# Designing a minibinder for a bacterial LuxR-type protein

How can one small protein cover an exposed hydrophobic patch and also satisfy the mixed charges beside it? That is the problem posed by this site on a bacterial HTH luxR-type domain-containing protein. A loop presents phenylalanine and isoleucine, while the neighboring helices carry arginine, glutamates and histidines, which need polar partners if a binder displaces their water.

Target sequence: MRAPGNEPLSTREREVLALVAKGTSNRAIAVELFISEATVKTHLTHIYGKLGVKDRAAAVATAYSRGILS

Starting binder, 84 residues: KKYIFENENSEALVFIDRDEDLDAIQFAFKKKDGKYQGYQLALETGEIEEGVEFDSKTSKERIQKLENFKYEFDNGKLTIEEIQ

Predicted structure:
């Protein structure tokens, strides 16, 4: 039985997604959180998996439609 | 388990937080040249990876109490030790 695509995001994942939704580049997110761009990309990959989406635009749209972000 | 990061160019610790998703501790220093440098400690391997370097930051410093770890920074040496 497959888990639903609305698995809860961690605190860090929600933080990254909120910045993505504001149009923040991966580098700017990395600077904001003091991490590497590679780490930002890793968080995005995990976020996409938890939301059941394949790209950045879909992740943002899903976050708003599901009420993860306001 | 105990981790030591030592860099004579690190003047002040400006960021430390645990990333449980990656099983890592992320930290950053203000360097003597005025730039900032981030790092990531992988807890599984003990390896430290360099993160971004940048000239200025508008965000507040973010020094978090680490769950299950204690840390100390003095004169370019950061020591991180697992409690228990």
């Amino acid at each position: 039985m497959r888990a639903p695509g609305n698995e809860p995001l961690s605190t860090r994942e929600r933080e990254v997604l909120a910045l993505v939704a504001k149009g923040t580049s991966n580098r700017a997110i990395a600077v904001e959180l003091f991490i590497s761009e590679a780490t930002v990309k890793t968080h995005l990959t995990h976020i996409y998996g938890k939301l059941g989406v394949k790209d950045r635009a879909a992740a943002v749209a899903t976050a708003y439609s599901r009420g993860i972000l306001s | 388990k105990k981790y030591i990061f030592e860099n004579e160019n690190s003047e002040a610790l400006v960021f430390i937080d645990r990333d449980e998703d990656l099983d890592a501790i992320q930290f950053a220093f203000k360097k003597k040249d005025g730039k900032y440098q981030g790092y990531q400690l992988a807890l599984e391997t003990g390896e430290i990876e360099e993160g971004v370097e940048f000239d200025s930051k508008t965000s507040k410093e973010r020094i978090q109490k680490l769950e299950n770890f204690k840390y100390e920074f003095d004169n370019g040496k950061l020591t991180i030790e697992e409690i228990q």

All structures and binding outcomes here come from computation, and none has been measured. Each mutant is made from, and compared with, the best design so far. Target residues are always labelled as such; all others belong to the binder.

## Leucine in place of Val14, glutamate in place of Asp19, glutamine in place of Glu53

What follows from lengthening two strand 2 side chains and neutralizing a loop acid?

Prediction: The calculation disfavors the mutant. Originally, Val14 rests against target Phe34, Asp19 forms a salt bridge with target Arg12 and a hydrogen bond with target His43, and Glu53 grazes target Arg27. The mutant has no reliable placement, so its contacts cannot identify the cause.

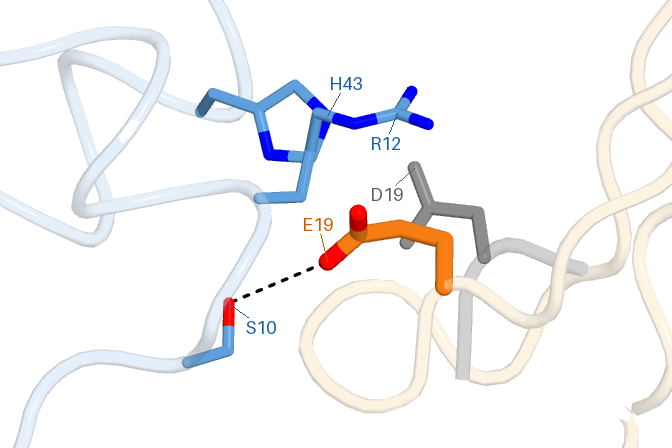
Glutamate in place of Asp19 near target Ser10, Arg12 and His43, with the old side chain gray, the new one orange and target residues blue. Each close-up shows one of several predicted models, with close polar atoms joined by dashes; the text goes by what most predictions agree on, which may be fewer bonds.

## Valine in place of Phe15, tyrosine in place of Asp17, glutamate in place of Asp21

Does it matter if strand 2 carries its ring elsewhere and a loop acid reaches farther?

Prediction: The calculation is essentially indifferent, and the starting design stays. Val15 still meets target Phe34, while Tyr17 lies against target Arg12, which loses its salt bridges to positions 17 and 19. Glu21 trades a hydrogen bond with target Ser10 for one with target His46 and pairs with target Lys50. Gains may offset losses.

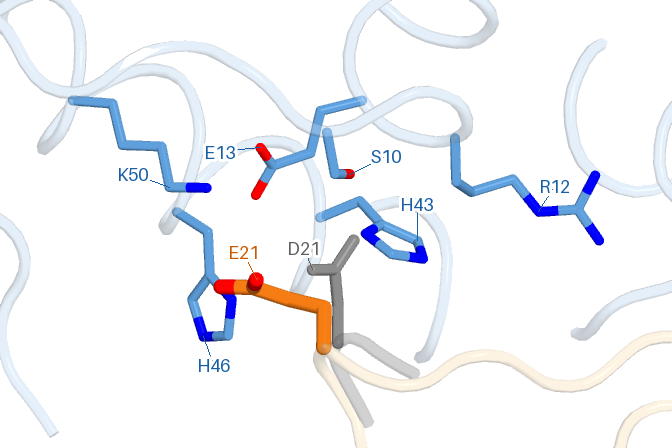
Glutamate in place of Asp21, with target Ser10, Glu13, His46 and Lys50.

## Threonine in place of Leu22, tryptophan in place of Phe54, leucine in place of Lys57

How do a new hydroxyl, a larger ring and one less charge suit the loops?

Prediction: This combination is disfavored. Beforehand, Leu22 touches target His43, Phe54 covers target Val31 and Phe34, and Lys57 skims target Val31 and Glu32. Tryptophan may fit that patch poorly, but no dependable complex emerges to show it.

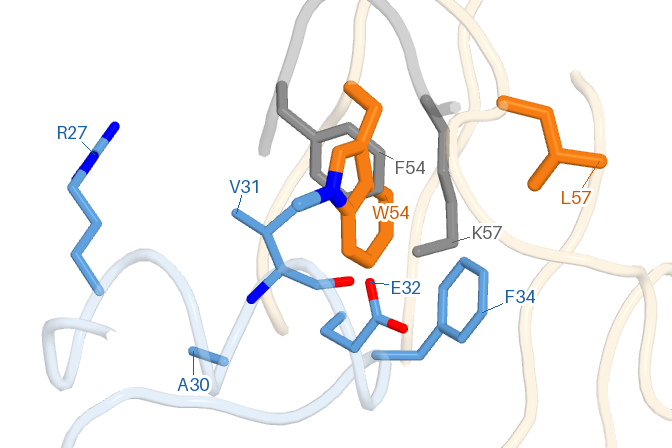
Tryptophan in place of Phe54 and leucine in place of Lys57, with target Val31, Glu32 and Phe34.

## Serine in place of Glu53, arginine in place of Lys57, glutamate in place of Arg62

What happens when two loop mutations accompany a charge reversal on strand 6?

Prediction: The mutant is disfavored, and its position on the target is uncertain. Glu53 and Lys57 make only marginal contact, whereas Arg62 pairs with target Glu15 despite lying near target Arg12. Glutamate could turn that salt bridge into repulsion.

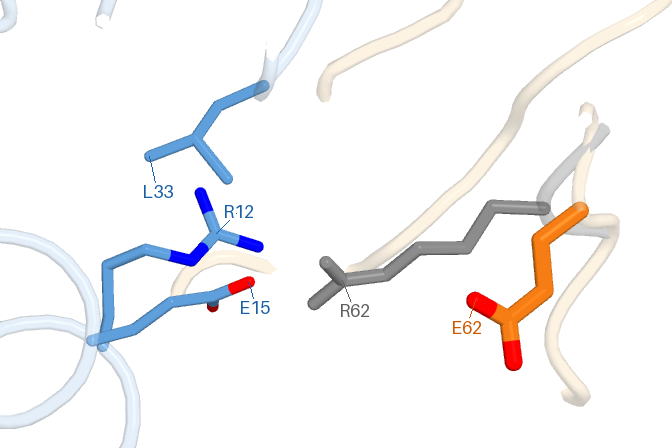
Glutamate in place of Arg62, overlaid on the earlier design's pose, with target Arg12, Glu15 and Leu33.

## Isoleucine in place of Phe15, lysine in place of Ala28, glutamate in place of Phe54

Can strand 3 and a loop take new charges while strand 2 loses a ring?

Prediction: The calculation disfavors the set and finds no convincing arrangement. All three original residues touch target Phe34. Burying charges against a nonpolar ring costs hydration without supplying a partner, which plausibly contributes.

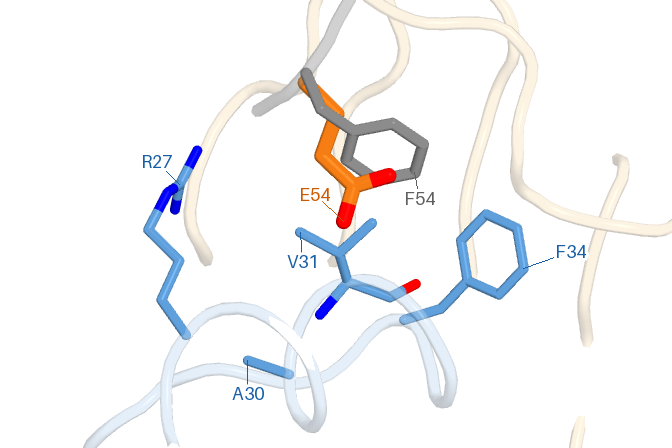
Glutamate in place of Phe54, overlaid on the earlier design's pose, with target Arg27, Val31 and Phe34.

## Asparagine in place of Ser10, threonine in place of Gln26, serine in place of Glu61

What does a shorter, branched residue on strand 3 do alongside two polar loop mutations?

Prediction: The mutant is strongly favored, and all three mutations carry forward. Gln26 hydrogen-bonds to target Arg12 and touches target Ile35; Thr26 instead sits against target Phe34. Positions 10 and 61 have no lasting contact before or after.

Elsewhere, Tyr36 now meets target Phe34, Asp21 meets target His46, and Glu49 hydrogen-bonds to target Thr39. The compact threonine may let the sheet settle more closely, though its effect cannot be separated from those of its companions.

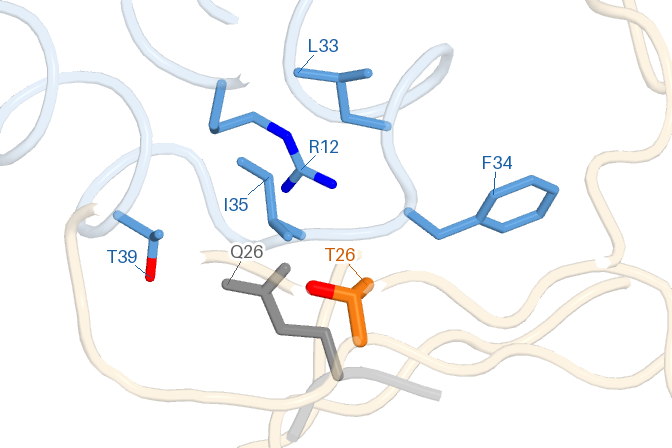
Threonine in place of Gln26, with target Arg12, Phe34, Ile35 and Thr39.

## Glutamine in place of Gly38, leucine in place of Glu53 and of Phe54

How does added bulk on strand 4 combine with two loop leucines?

Prediction: The calculation strongly disfavors them, leaving the binding geometry unresolved. Gly38 and Glu53 only brush the target, at its Phe34 and Arg27 respectively. Glutamine might crowd the target's ring, and Leu54 might cover it less well than phenylalanine does.

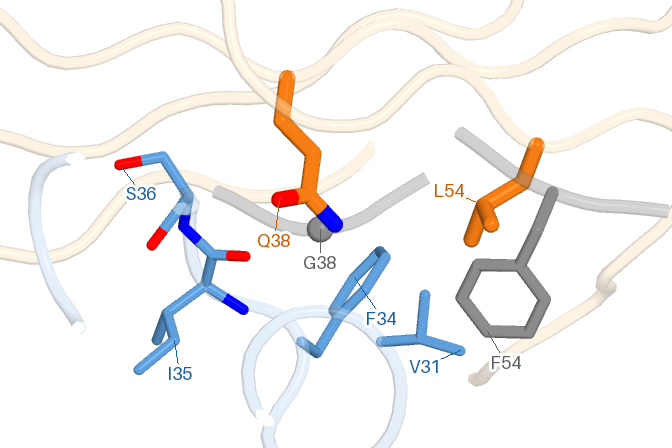
Leucine in place of Phe54 and glutamine in place of Gly38, with target Val31, Phe34 and Ile35.

## Methionine in place of Val14, alanine in place of Asp19, tyrosine in place of Phe54

What if strand 2 becomes more nonpolar while the loop ring gains a hydroxyl?

Prediction: This mutant is heavily disfavored and cannot be placed reliably. Alanine cannot reproduce the polar bonds from Asp19 to target Arg12 and His43. The other mutations enlarge residues that already touch target Phe34, so crowding is also possible.

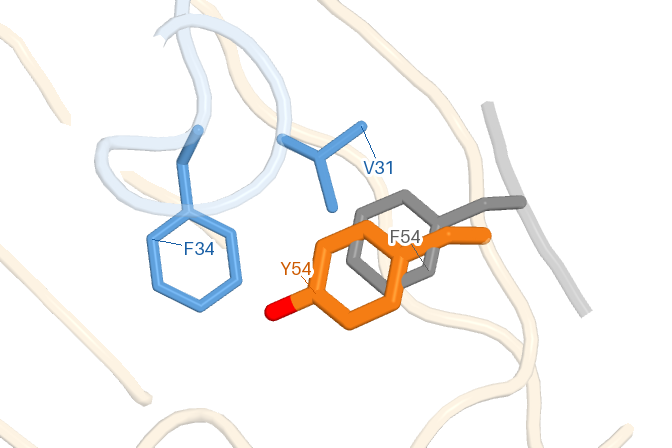
Tyrosine in place of Phe54, with target Val31 and Phe34.

## Glutamate in place of Asp19, lysine in place of Glu49, isoleucine in place of Val52

How do two one-carbon additions fare with a charge reversal on strand 5?

Prediction: They are strongly disfavored, with no trustworthy complex. In the best design so far, Glu49 hydrogen-bonds to target Ser36 and Thr39, and Val52 bonds backbone to backbone with target Ile35. Lysine's side chain cannot accept hydrogen bonds, and Glu19 may overshoot its partners; either could matter.

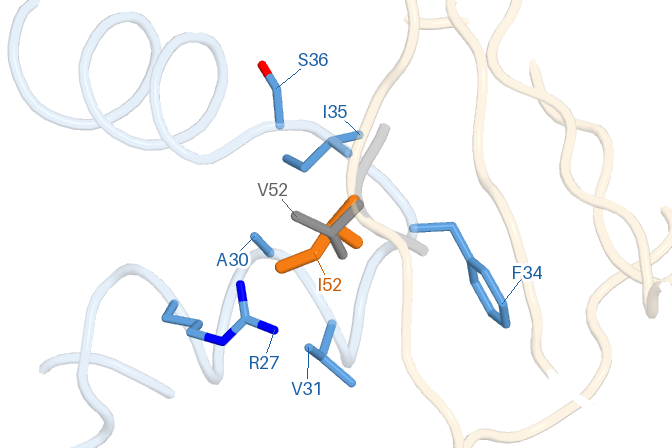
Isoleucine in place of Val52, with target Val31, Phe34, Ile35 and Ser36.

## Asparagine in place of Thr26, tryptophan in place of Gln40, lysine in place of Ser61

What comes of an amide on strand 3, a large ring on strand 4 and a positive loop charge?

Prediction: The calculation disfavors them by a wide margin and settles on no clear placement. Asparagine lacks the methyl group that Thr26 can offer target Phe34. Tryptophan may be too bulky where Gln40 skims target Ile35 and Thr39. Ser61 has no regular contact to lose.

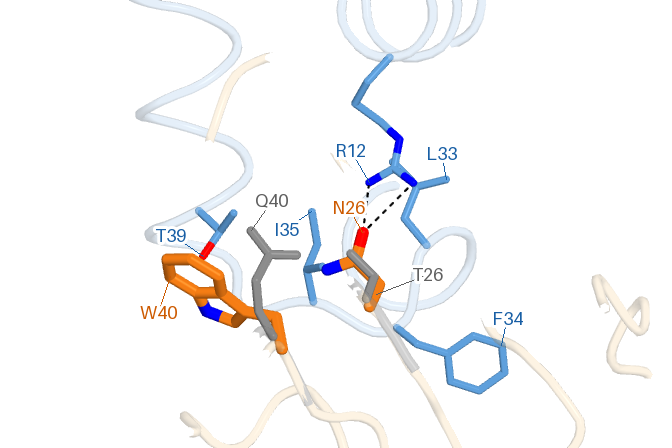
Asparagine in place of Thr26 and tryptophan in place of Gln40, with target Phe34, Ile35 and Thr39.

## Glutamine in place of Phe15, valine in place of Ala28, histidine in place of Tyr39

How does the sheet respond to two more polar residues and a bulkier one?

Prediction: The mutant is strongly disfavored. Phe15 and Ala28 lie against target Phe34, which Tyr39 just reaches. A more polar, tighter pocket may suit that ring poorly, although the modelled complex is too uncertain to confirm this.

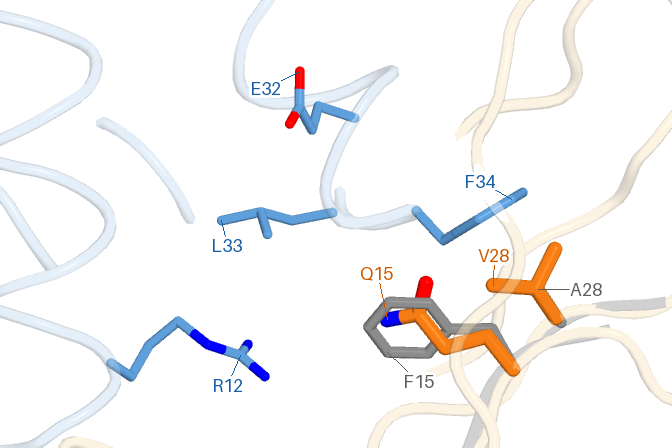
Glutamine in place of Phe15 and valine in place of Ala28, overlaid on the earlier design's pose, with target Leu33 and Phe34.

## Leucine in place of Phe15, isoleucine in place of Gln40, aspartate in place of Glu49

What is the effect of aliphatic residues on strands 2 and 4 and a shorter acid on strand 5?

Prediction: The calculation strongly disfavors the trio, and no credible docking results. Aspartate keeps the charge of Glu49 but may fall short of target Ser36 and Thr39. Altered packing around target Phe34 and Ile35 could also contribute.

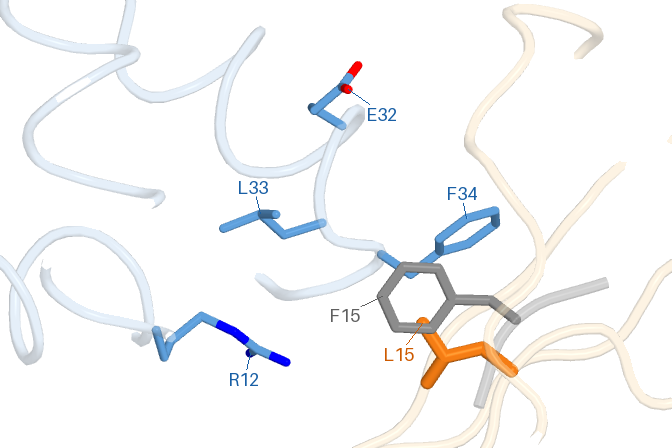
Leucine in place of Phe15, with target Arg12, Leu33 and Phe34.

## Leucine in place of Asp21 and of Glu53, isoleucine in place of Phe54

What if three loop positions become aliphatic?

Prediction: The mutant is disfavored. Leu21 removes a negative charge near target Glu13 and keeps the packing, but forfeits hydrogen bonds to target His43 and His46. Ile54 still covers target Val31 and Phe34, while Leu53 makes no stable contact. Phe15 and Val52 gain packing, yet hydrogen bonds to target Thr39 and Ile35 disappear. Nonpolar contact apparently does not repay the lost bonds.

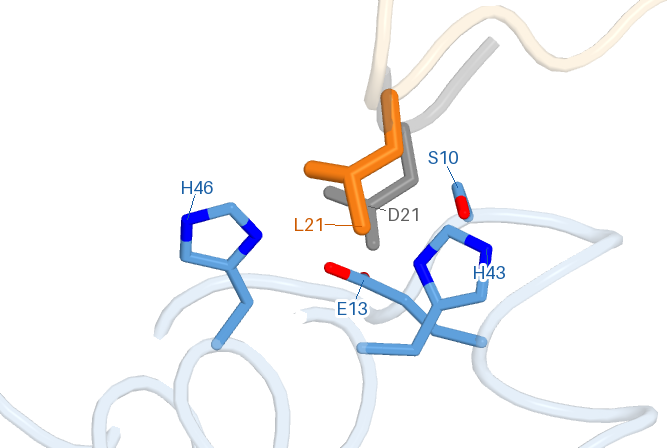
Leucine in place of Asp21, with target Glu13, His43 and His46.

## Leucine in place of Phe15, glutamate in place of Asp21, threonine in place of Ser59

How do three conservative mutations across strand 2 and the loops add up?

Prediction: Together they are strongly disfavored. Leu15 still touches target Phe34, and Thr59 joins it while hydrogen-bonding to target Glu32. Glu21 loses target His43 but gains a salt bridge with target Lys50. These contacts do not explain so large a drop.

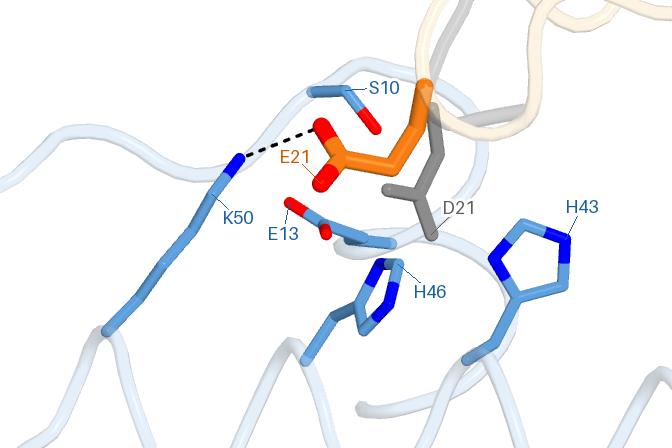
Glutamate in place of Asp21, with target Glu13, His43, His46 and Lys50.

## Serine in place of Asp19, isoleucine in place of Asp21, threonine in place of Val52

What happens when two nearby acids go and a loop valine turns polar?

Prediction: The calculation heavily disfavors the mutant and cannot position it with confidence. The two aspartates together engage target Arg12, His43 and His46. Serine is short and uncharged, and isoleucine's side chain cannot hydrogen-bond, so this network probably suffers.

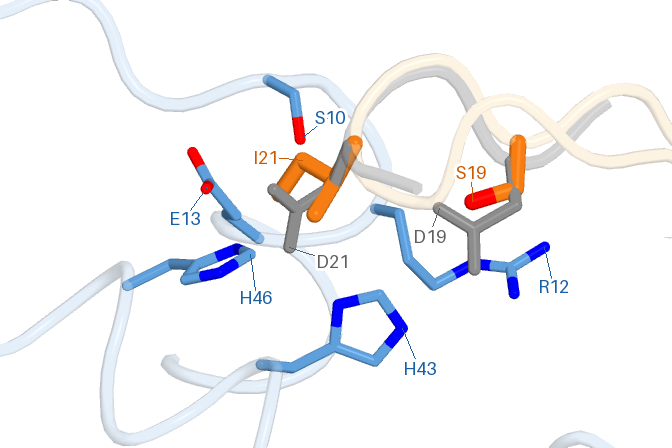
Isoleucine in place of Asp21 and serine in place of Asp19, overlaid on the earlier design's pose, with target Arg12, His43 and His46.

## Aspartate in place of Glu20 and of Glu44, glutamate in place of Gln64

Does shortening two loop acids and adding one to strand 6 make a difference?

Prediction: The calculation strongly favors this mutant, which becomes the best design so far with all three mutations. Glu20 has no persistent contact, but Asp20 nestles against target Ser10 and Thr11, hydrogen-bonding to both and to the backbone of target Thr11 and Arg12. A target helix begins here, and its free backbone NH groups suit a carboxylate.

Positions 44 and 64 stay off the interface. Phe15 gains target Leu33, Lys57 leaves target Phe34, and Asp17 approaches the like charge of target Glu15. Asp20 is the likeliest contributor, although no mutant isolates it.

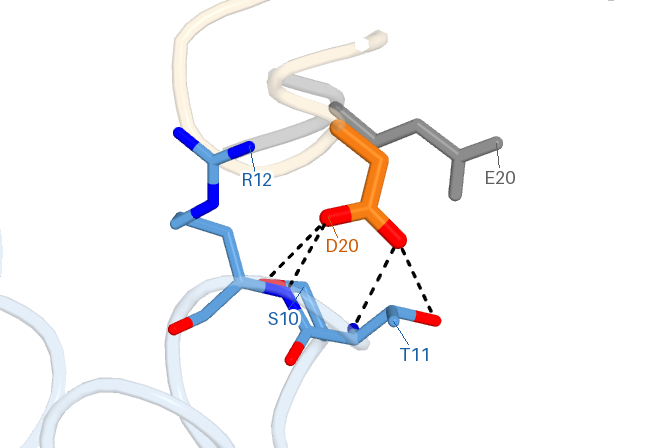
Aspartate in place of Glu20, with target Ser10, Thr11 and Arg12.

## Leucine in place of Val14 and of Asp17, methionine in place of Gln40

How does a more hydrophobic surface on strands 2 and 4 fare?

Prediction: It is strongly disfavored. Leu14 loses target Phe34, Leu17 merely grazes target Arg12 where aspartate forms a salt bridge, and Met40 hardly reaches target Thr39. Tyr36 also leaves target Phe34, and Val52 loses its backbone bond, suggesting that the sheet shifts.

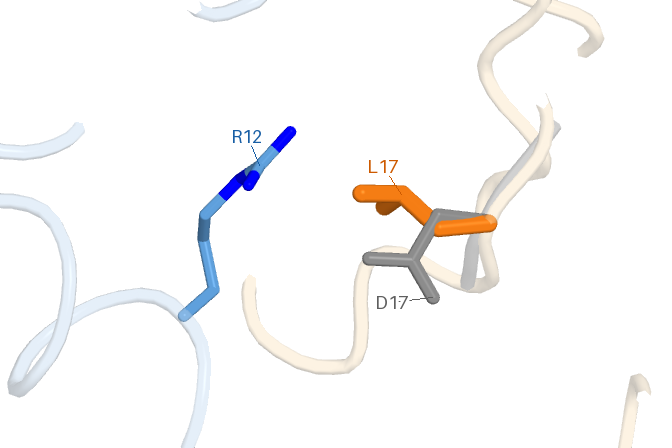
Leucine in place of Asp17, with target Arg12.

## Valine in place of Phe15, asparagine in place of Glu50, methionine in place of Arg62

What results from a smaller strand 2 residue and neutral replacements on strands 5 and 6?

Prediction: The calculation disfavors the combination. Val15 keeps target Phe34 but loses target Leu33, and Met62 gives up the salt bridge to target Glu15. Position 50 brushes target Ser36 either way. Since an earlier mutant tolerates Val15, the lost bridge may matter more, though the backgrounds differ.

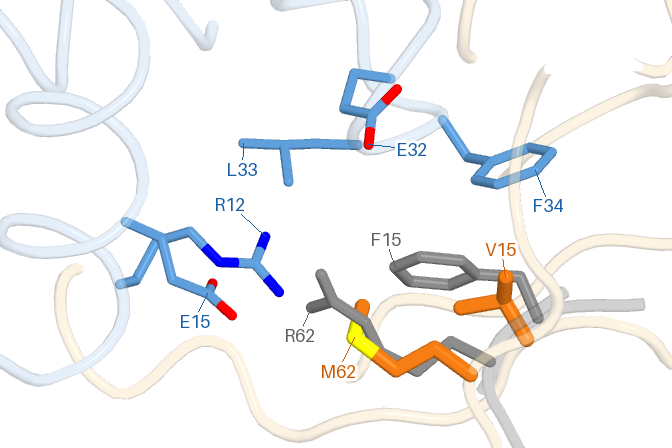
Valine in place of Phe15 and methionine in place of Arg62, with target Glu15, Leu33 and Phe34.

## Asparagine in place of Asp19, isoleucine in place of Ala28, lysine in place of Glu50

What if the sheet becomes less negative and strand 3 gains bulk?

Prediction: The mutant is strongly disfavored and has no well-defined bound position. Asparagine resembles Asp19 in shape but cannot form its salt bridge with target Arg12. Isoleucine may crowd target Phe34 where alanine fits, while Glu50 has little direct contact to lose.

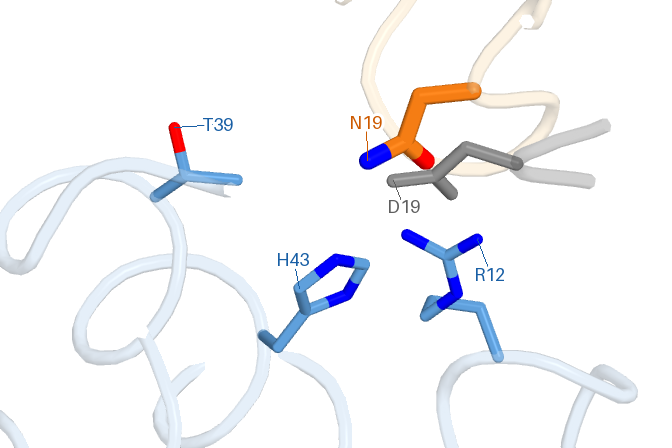
Asparagine in place of Asp19, with target Arg12, Thr39 and His43.

## The resulting design and what this target wants

The best design overall is strongly favored over the start. It carries Asn10, Thr26 and Ser61 from one mutant, and Asp20, Asp44 and Glu64 from another.

Final sequence: KKYIFENENNEALVFIDRDDDLDAITFAFKKKDGKYQGYQLALDTGEIEEGVEFDSKTSKSRIEKLENFKYEFDNGKLTIEEIQ

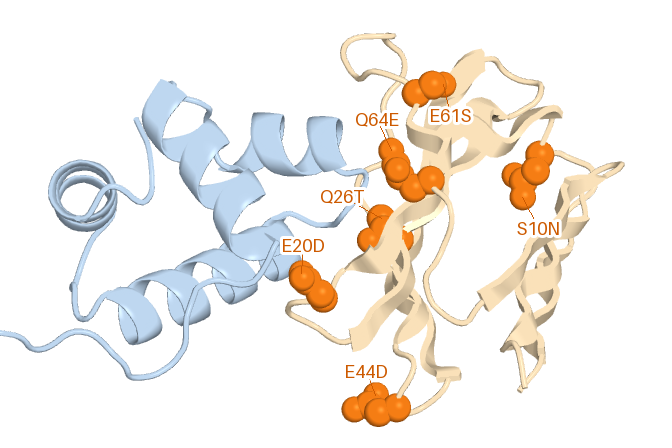
The whole final complex, with the target pale blue, the binder pale orange and side chains that differ from the start as orange spheres.

Because the mutations come in groups, preferences at single positions are inferences. The predictions favor a close-fitting, largely nonpolar surround for target Phe34, built from Val14, Phe15, Ala28, Tyr36, Phe54 and Ser59. Small residues suit positions 14 and 28, and threonine suits position 26, although it is not among the final design's main contacts.

Beside that patch, the predictions favor short acids: Asp17 and Asp19 for target Arg12, Asp20 for the start of the target helix, and Asp21 for target His43 and His46, with Leu22 packed alongside. Glu49 reaches target Thr39, Arg62 pairs with target Glu15, and the Val52 backbone bonds to target Ile35.

The calculation generally disfavors mutants that add bulk or charge around target Phe34, replace Asp19 or Glu49, or exchange interface acids for hydrophobic residues. For predicted binding at this site, a side chain's length appears to matter along with its chemical class.